Target, a fibronectin type-III domain-containing protein from Maribacter sp. ACAM166: MNLVWKSEDFDNDIIGYNVYFGESTDPTLFETDVVETRFNGIAVNPGKTYYWNIVTKNSIGNESVSPIFTFTVG

Starting antibody Fv, numbered sequentially along each chain (H: marks heavy, L: light, and target residues have no prefix): VH: QVQLVQSGAEVKKPGASVKVSCKASGYTFTDHNIHWVRQAPGQGLEWMGWIGARSGNTNYTQMFQGRVTMTRDTSISTAYMEVSRLRSDDTAVYYCARNLRTPRSFRTLDVWGKGTTVTVSS VL: QSALTQPPSASGSPGQSVTISCTGTSSDVVLGIYVSWYQQHPGKAPKLMIYEVSKRPSGVPDRFSGSKSGNTASLTVSGLQAEDEADYYCSSVTKDRKGVFGGGTKLTVL

Predicted structure:
């Protein structure tokens, strides 16, 4: 499973992302120090529902939290 | 206790490849990234790249793009770094290190292996 | 080569304080909160001393402190001891989101 998101960097100060992912509706920290706006190769099980979101980090330590996204594997 | 144990010293000829291993213990291997940093004799630290232990996703610095491959085997908690087409200026100590895992940390290397000396000579 | 500039050497006598600077020297490095400092003794791996500009990991004595002003970060070692003689590296992140180390500073305790 590949996660893809959009991020606008108008101040040119975004340094990376933390990825939250899991089967809980409040997903837990999955991967840190992600630098691209995609995260590939997540193992998923058929029939399961997953929840995920992204925390964007900038150079001064501010964070922007995305909405929680969901999908179900067919 | 948290530990990264690297493979032993290597002597190689120009044009060969070297693969260094980094075995983790004392923590959940898949919760952290593994970074690779090298240090040529008498020189400073040089960041090579990193691998997400869970995902296998890699990011290489521009200087190493195309010559370096980073992999891992989660079943034995081990990361690997391979440099191909070795040159004499690849002679260095190669370190693995893991990132500090907090929501606010970024590119912070809290645990280091002892290093693997790779010597490239004809 | 390095977008972070450190003095190549620094020195002090036992009990004194020494400050090592780390300056972003290109448009590609604007120092923010993600500044770290590493100590390296000869023949040993680096050890994390400071992260997020001024935070100390557990086990690092409080005589090691960090600060930042503008595009220059500083490591201050107070109450200098013989075992503080080592190389010190700052690190940060470039605008293309790569990690970078400074060139290193050899600290000598006289």
């Amino acid at each position: 499973m590949n996660l893809v998101w959009k991020s606008e960097d108008f101040d040119n100060d975004i340094i990376g992302y933390n990825v939250y992912f899991g089967e809980s509706t409040d997903p837990t920290l999955f991967e840190t120090d992600v630098v691209e706006t995609r995260f590939n190769g997540i193992a998923v099980n058929p029939g399961k529902t997953y929840y995920w979101n992204i925390v964007t980090k900038n150079s001064i330590g501010n964070e922007s939290v995305s909405p929680i996204f969901t999908f179900t594997v067919g | 206790q948290v530990q990264l144990v690297q493979s032993g010293a290597e002597v190689k000829k120009p044009g060969a490849s070297v693969k260094v291993s980094c075995k983790a213990s004392g923590y959940t291997f898949t919760d952290h990234n593994i970074h690779w940093v090298r240090q040529a004799p008498g020189q400073g630290l040089e960041w090579m790249g990193w691998i997400g232990a869970r995902s296998g996703n890699t990011n290489y610095t521009q200087m190493f793009q195309g010559r370096v491959t980073m992999t891992r085997d989660t079943s034995i908690s081990t990361a690997y770094m391979e440099v191909s087409r070795l040159r004499s200026d690849d002679t260095a100590v190669y370190y693995c290190a893991r990132n500090l895992r907090t929501p606010r940390s970024f590119r912070t290397l809290d645990v280091w292996g002892k290093g693997t000396t790779v010597t490239v000579s004809s | 080569q390095s977008a972070l500039t450190q003095p190549p050497s620094a020195s002090g006598s036992p009990g004194q304080s020494v400050t090592i600077s780390c300056t972003g020297t290109s448009s590609d490095v604007v120092l923010g909160i993600y500044v770290s400092w590493y100590q390296q003794h000869p023949g040993k791996a680096p050890k994390l001393m400071i992260y997020e500009v001024s935070k100390r990991p557990s086990g690092v004595p409080d005589r090691f402190s960090g600060s930042k002003s503008g595009n220059t970060a500083s490591l201050t070692v107070s109450g200098l001891q013989a075992e503080d003689e080592a190389d010190y590296y700052c690190s940060s992140v470039t605008k293309d989101r790569k990690g970078v180390f400074g060139g290193g500073t050899k600290l000598t305790v006289l």

All structures and binding outcomes here are computed predictions, not measurements.

## Round 1: H:Phe106

Leucine in place of H:Phe106, in CDR-H3, is predicted to be strongly beneficial. The phenylalanine lies against Ile15, Gly16 and Asp33; leucine keeps Ile15 and Asp33 but trades Gly16 for Lys57. Neighboring hydrogen bonds rearrange, and CDR-H2 gains bonds to Glu31 and the Asp33 backbone. A smaller hydrophobic side chain may let the loop seat better. This design becomes the incumbent.

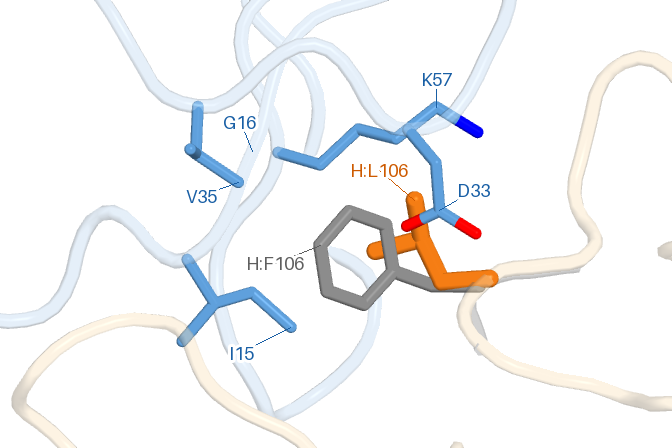
Leucine (orange) in place of H:Phe106 (gray), with target Ile15, Gly16, Asp33 and Lys57 (blue). In every panel, a dashed line is a polar contact in that particular model; the text goes by what most predictions agree on, which may be fewer bonds.

## Round 2: L:Gly32

With threonine in place of L:Gly32, in CDR-L1, the design is predicted to bind more weakly. Glycine only grazes Ser59 and Ile60. Threonine rests against Ser59, but L:Tyr34 loses its own contact there, and the H:Ser55 backbone releases Glu31. The added branch may crowd this target loop.

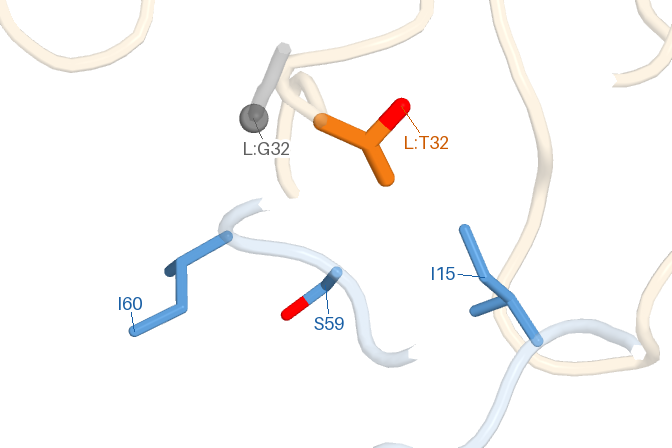
Threonine in place of L:Gly32, with target Ser59 and Ile60.

## Round 3: H:Arg107

Lysine in place of H:Arg107, in CDR-H3, is predicted to be deleterious. Both residues form a salt bridge and a main-chain hydrogen bond with Asp33, but only arginine also packs against it and bonds to the Ile15 backbone. CDR-H2 loses hydrogen bonds too, though H:Arg54 gains a salt bridge with Glu31. Charge alone seems insufficient without the broad guanidinium group.

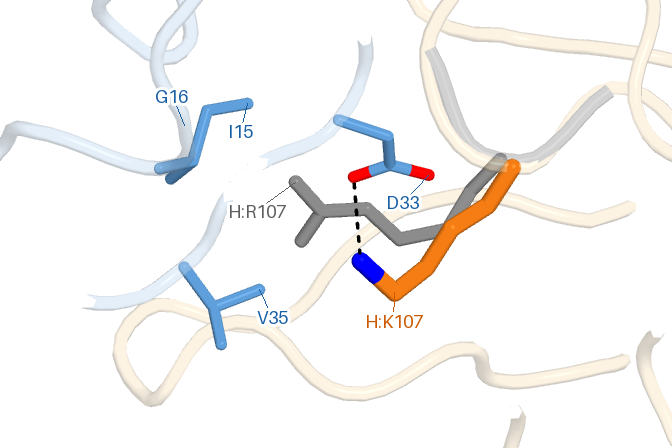
Lysine in place of H:Arg107, with target Ile15 and Asp33.

## Round 4: H:Asn99

Methionine in place of H:Asn99, at the base of CDR-H3, is predicted to be neutral. Asparagine's hydrogen bond to Thr32 gives way to packing against Asp33, apparently an even exchange. The incumbent keeps asparagine.

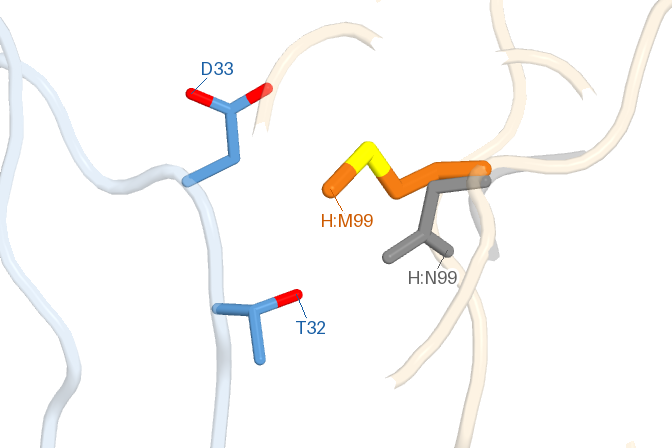
Methionine in place of H:Asn99, with target Thr32 and Asp33.

## Round 5: L:Ile33

Tyrosine in place of L:Ile33, in CDR-L1, is predicted to tighten binding. Either residue bonds backbone to backbone with Ser59 and covers Ile60 and Gly61. Around it, L:Val30 now meets Ser59, and hydrogen bonds return from H:Arg104 to the Gly61 backbone and from the H:Ser105 backbone to Lys57. The broad ring may steady both binder loops against this patch. The change is carried forward.

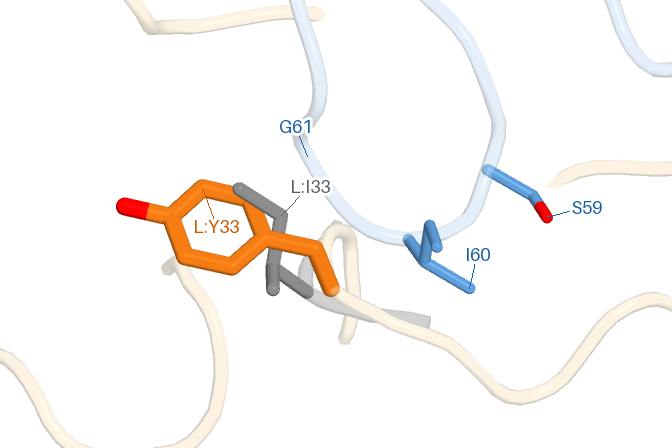
Tyrosine in place of L:Ile33, with target Ser59, Ile60 and Gly61.

## Round 6: H:Trp50

Much weaker binding is predicted for tyrosine in place of H:Trp50, in CDR-H2. Both rings touch Val35, but the hydrogen bond moves from the backbone of Asp33 to that of Val35. H:Asn99 loses its bond to Thr32, and the contacts just gained by H:Ser105 and L:Val30 disappear. The larger indole may help position the target across the whole site.

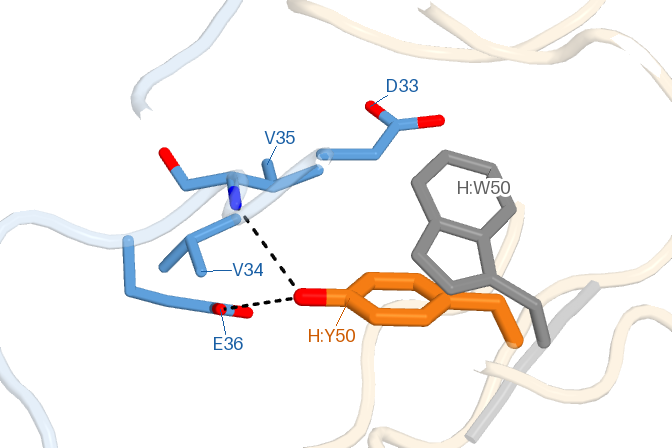
Tyrosine in place of H:Trp50, with target Asp33 and Val35.

## Round 7: L:Tyr33

Glycine in place of L:Tyr33 is predicted to be deleterious. The backbone bond to Ser59 survives, but nothing is left to cover Ile60 and Gly61, and CDR-H2 exchanges hydrogen bonds for a salt bridge. Taken with round 5, this suggests that side-chain surface matters here as well as the main chain.

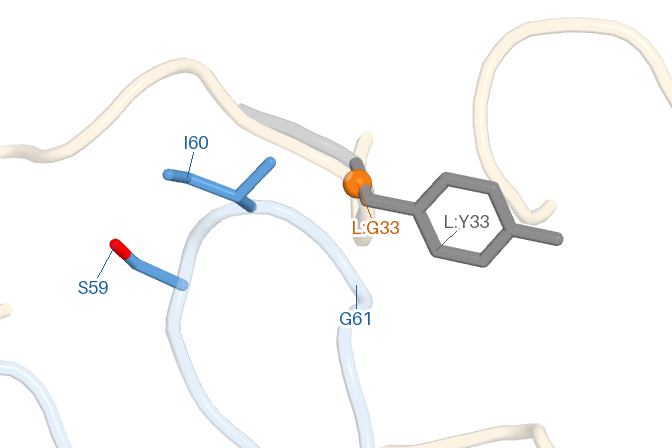
Glycine in place of L:Tyr33, with target Ser59, Ile60 and Gly61.

## Round 8: H:Asn99

Tyrosine in place of H:Asn99 is predicted to be strongly deleterious. Asparagine bonds to Thr32, whereas the tyrosine variant yields no reliable model of the complex. Since flexible methionine is tolerated, a bulky, rigid ring is a likelier cause than the missing hydrogen bond.

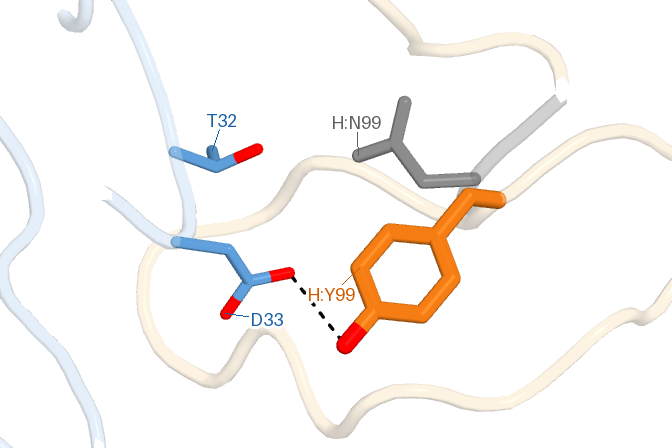
Tyrosine in place of H:Asn99, with target Thr32 and Asp33.

## Round 9: H:Ser55

With valine in place of H:Ser55, in CDR-H2, the design is predicted to bind more tightly. Serine hydrogen-bonds to Glu31 and touches Phe39; valine gives up Glu31 and spreads over Phe39 and Gly41. Meanwhile H:Asn99 gains a bond to Asp33 as H:Trp50 loses its bond to that residue's backbone. Nonpolar cover probably suits this strand better than a hydroxyl. Valine joins the incumbent.

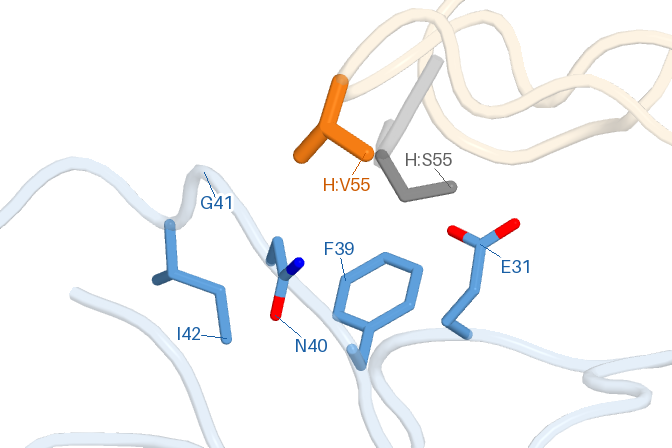
Valine in place of H:Ser55, with target Glu31, Phe39 and Gly41.

## Round 10: H:Leu106

Aspartate in place of H:Leu106 is predicted to weaken binding greatly. Leucine sits against Ile15 and Lys57 in the incumbent, while the aspartate variant cannot be placed on the target with confidence. A carboxylate would plausibly be costly to bury beside Ile15, and could repel Asp33.

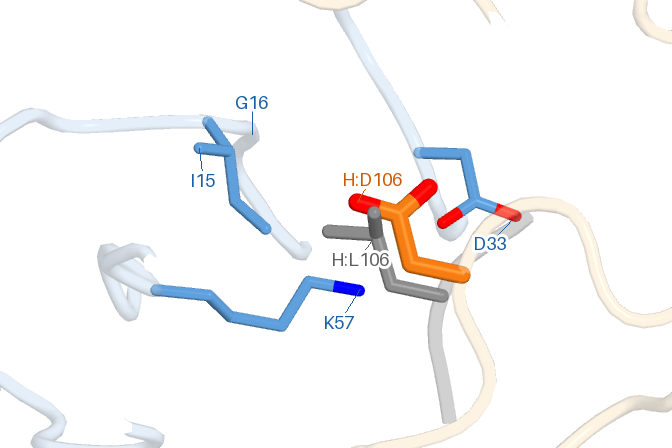
Aspartate in place of H:Leu106, with target Ile15, Asp33 and Lys57.

## Round 11: H:Leu106

For lysine in place of H:Leu106, the prediction is much weaker binding. Lysine keeps leucine's partners, reaches Asp33, and bonds to Asn18 and the Tyr17 backbone. However, H:Arg104 and H:Ser105 lose their bonds to Lys57, and H:Arg104 also releases Gly61. The site appears to disfavor either charge, even when new polar partners are available.

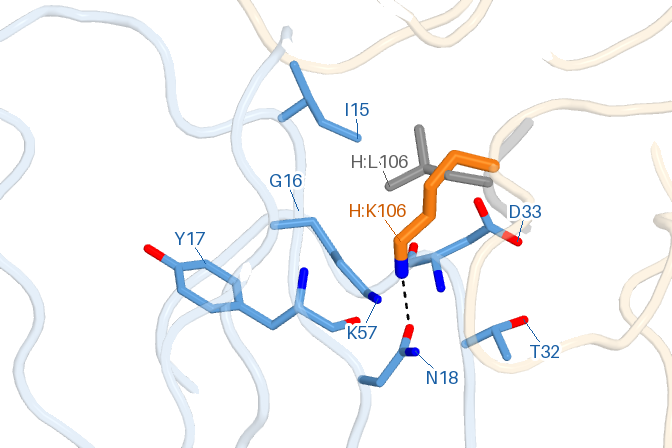
Lysine in place of H:Leu106, with target Ile15, Tyr17, Asn18, Asp33 and Lys57.

## Round 12: H:Asn33

Serine in place of H:Asn33, in CDR-H1, leaves predicted binding about the same. Asparagine bonds to the Thr32 backbone, while serine merely brushes Asp33. H:Arg107 also loses its bond to Ile15, but new contacts with Phe30, Glu31 and Asp33 elsewhere may compensate. The incumbent stands.

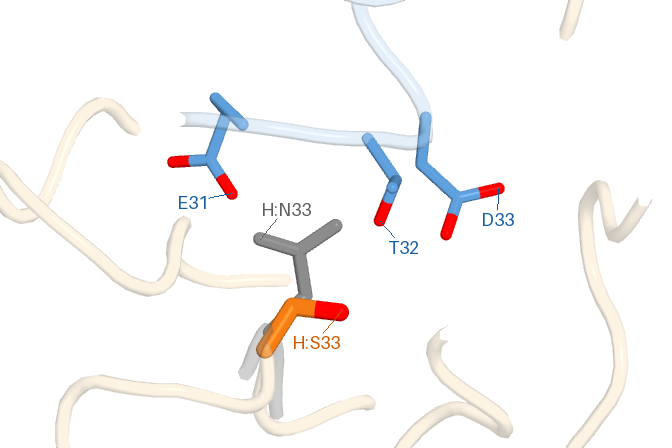
Serine in place of H:Asn33, with target Glu31, Thr32 and Asp33.

## Round 13: H:Leu106

Phenylalanine in place of H:Leu106, restoring the starting residue, is predicted to be deleterious. The ring again meets Ile15, Gly16 and Asp33 but misses Lys57. H:Asn33 and H:Arg107 lose bonds to the target backbone, and L:Val30 leaves Ser59. As in round 1, leucine seems the better fit, although the ring costs less than either charge.

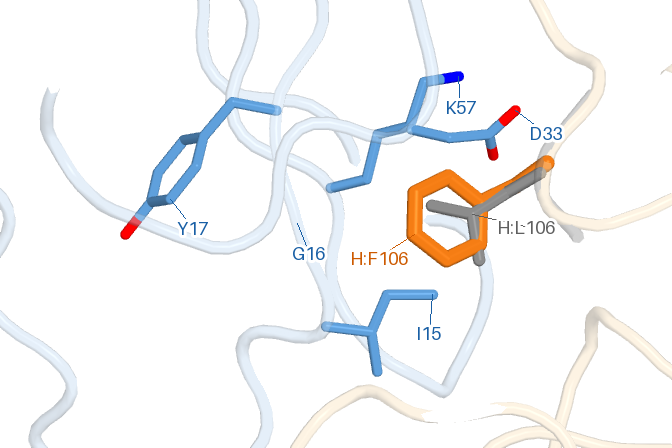
Phenylalanine in place of H:Leu106, with target Ile15, Gly16, Asp33 and Lys57.

## Round 14: H:Pro103

The design is predicted to bind far more weakly with phenylalanine in place of H:Pro103, in CDR-H3. Proline's backbone hydrogen-bonds to Asn18 and Lys57; the variant gives no dependable binding geometry. Proline may hold the loop in shape for those bonds, or the aromatic ring may simply not fit.

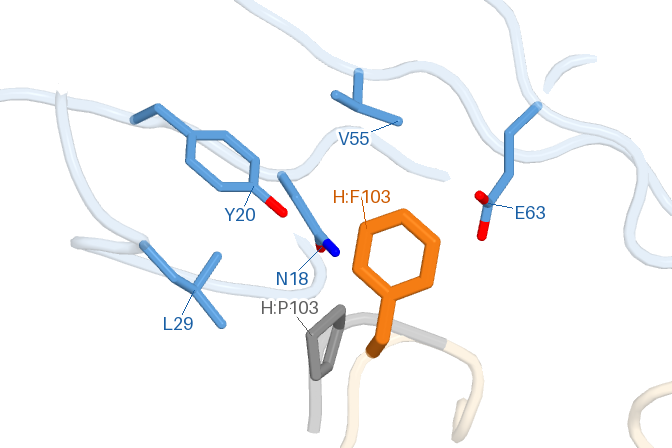
Phenylalanine in place of H:Pro103, with target Asn18, Tyr20 and Leu29.

## Round 15: L:Arg97

Serine in place of L:Arg97, in CDR-L3, is predicted to be strongly deleterious. Arginine forms a salt bridge with Asp9, bonds to Tyr17 and the backbones of Ile14 and Val35, and lies along Ile14, Ile15 and Val35. Serine still touches Ile15 and Val35 and bonds to the Ile15 backbone, but it probably lacks the reach and charge to replace that network.

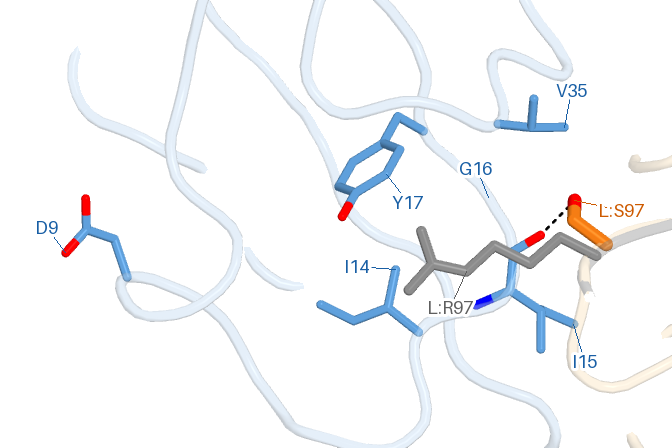
Serine in place of L:Arg97, with target Asp9, Ile14, Ile15, Tyr17 and Val35.

## Round 16: L:Gly32

Histidine in place of L:Gly32 brings a large drop in predicted binding. Where glycine hardly reaches Ser59, histidine presses against Ser59 and Ile60, and no contact is lost elsewhere, so the contacts do not explain the result. Together with threonine's outcome, it suggests that CDR-L1 needs glycine's small size or backbone freedom.

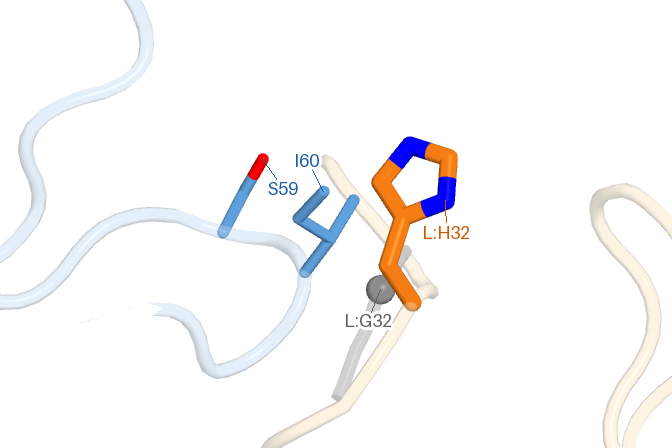
Histidine in place of L:Gly32, with target Ser59 and Ile60.

## Round 17: H:Arg101

Glutamine in place of H:Arg101, in CDR-H3, is predicted to be highly deleterious. Arginine lies along Leu29 and bonds to the backbones of Leu29 and Phe30, whereas no trustworthy complex emerges with glutamine. The shorter, neutral side chain may be unable to hold that loop's carbonyls.

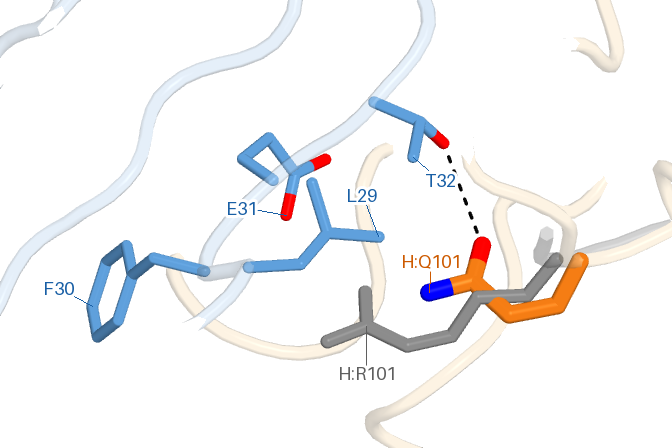
Glutamine in place of H:Arg101, with target Leu29 and Phe30.

## The resulting design and what the predictions favor

The best design is the incumbent from round 9, carrying H:Leu106, L:Tyr33 and H:Val55. Its interface is modelled with confidence, and it is predicted to bind far more tightly than the starting Fv.

Final sequence: VH: QVQLVQSGAEVKKPGASVKVSCKASGYTFTDHNIHWVRQAPGQGLEWMGWIGARVGNTNYTQMFQGRVTMTRDTSISTAYMEVSRLRSDDTAVYYCARNLRTPRSLRTLDVWGKGTTVTVSS VL: QSALTQPPSASGSPGQSVTISCTGTSSDVVLGYYVSWYQQHPGKAPKLMIYEVSKRPSGVPDRFSGSKSGNTASLTVSGLQAEDEADYYCSSVTKDRKGVFGGGTKLTVL

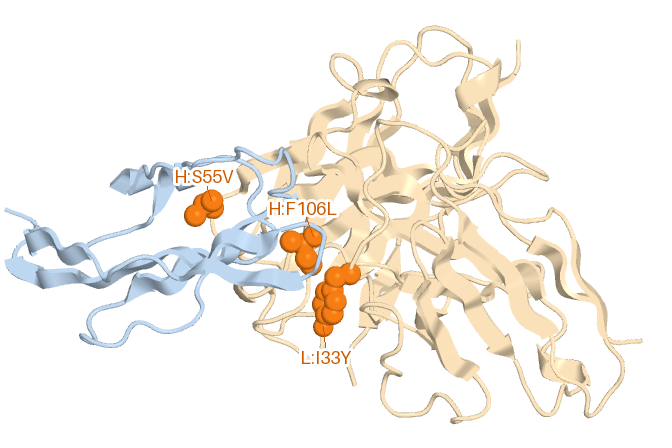
The whole final complex, with the target pale blue, the binder pale orange and the changed side chains as orange spheres.

The predictions favor well-fitted, uncharged side chains at the changed sites: leucine at H:106 against Ile15 and Lys57, tyrosine at L:33 over Ile60 and Gly61, and valine at H:55 over Phe39 and Gly41. They also favor keeping arginines that bond to the target's backbone: H:Arg101 at Leu29 and Phe30, H:Arg107 bridging Ile15 and Asp33, and L:Arg97 spanning Asp9, Ile14 and Val35. H:Trp50, H:Pro103 and L:Gly32 are favored over every replacement tried, probably for shape, while H:33 tolerates serine and H:99 methionine.

The predictions argue against charge or phenylalanine at H:106, aromatic bulk at H:99 or H:103, added side chains at L:32, and shortening those arginines or stripping the side chain from L:33. Extra contacts at one residue do not ensure tighter predicted binding, especially when its neighbors lose theirs.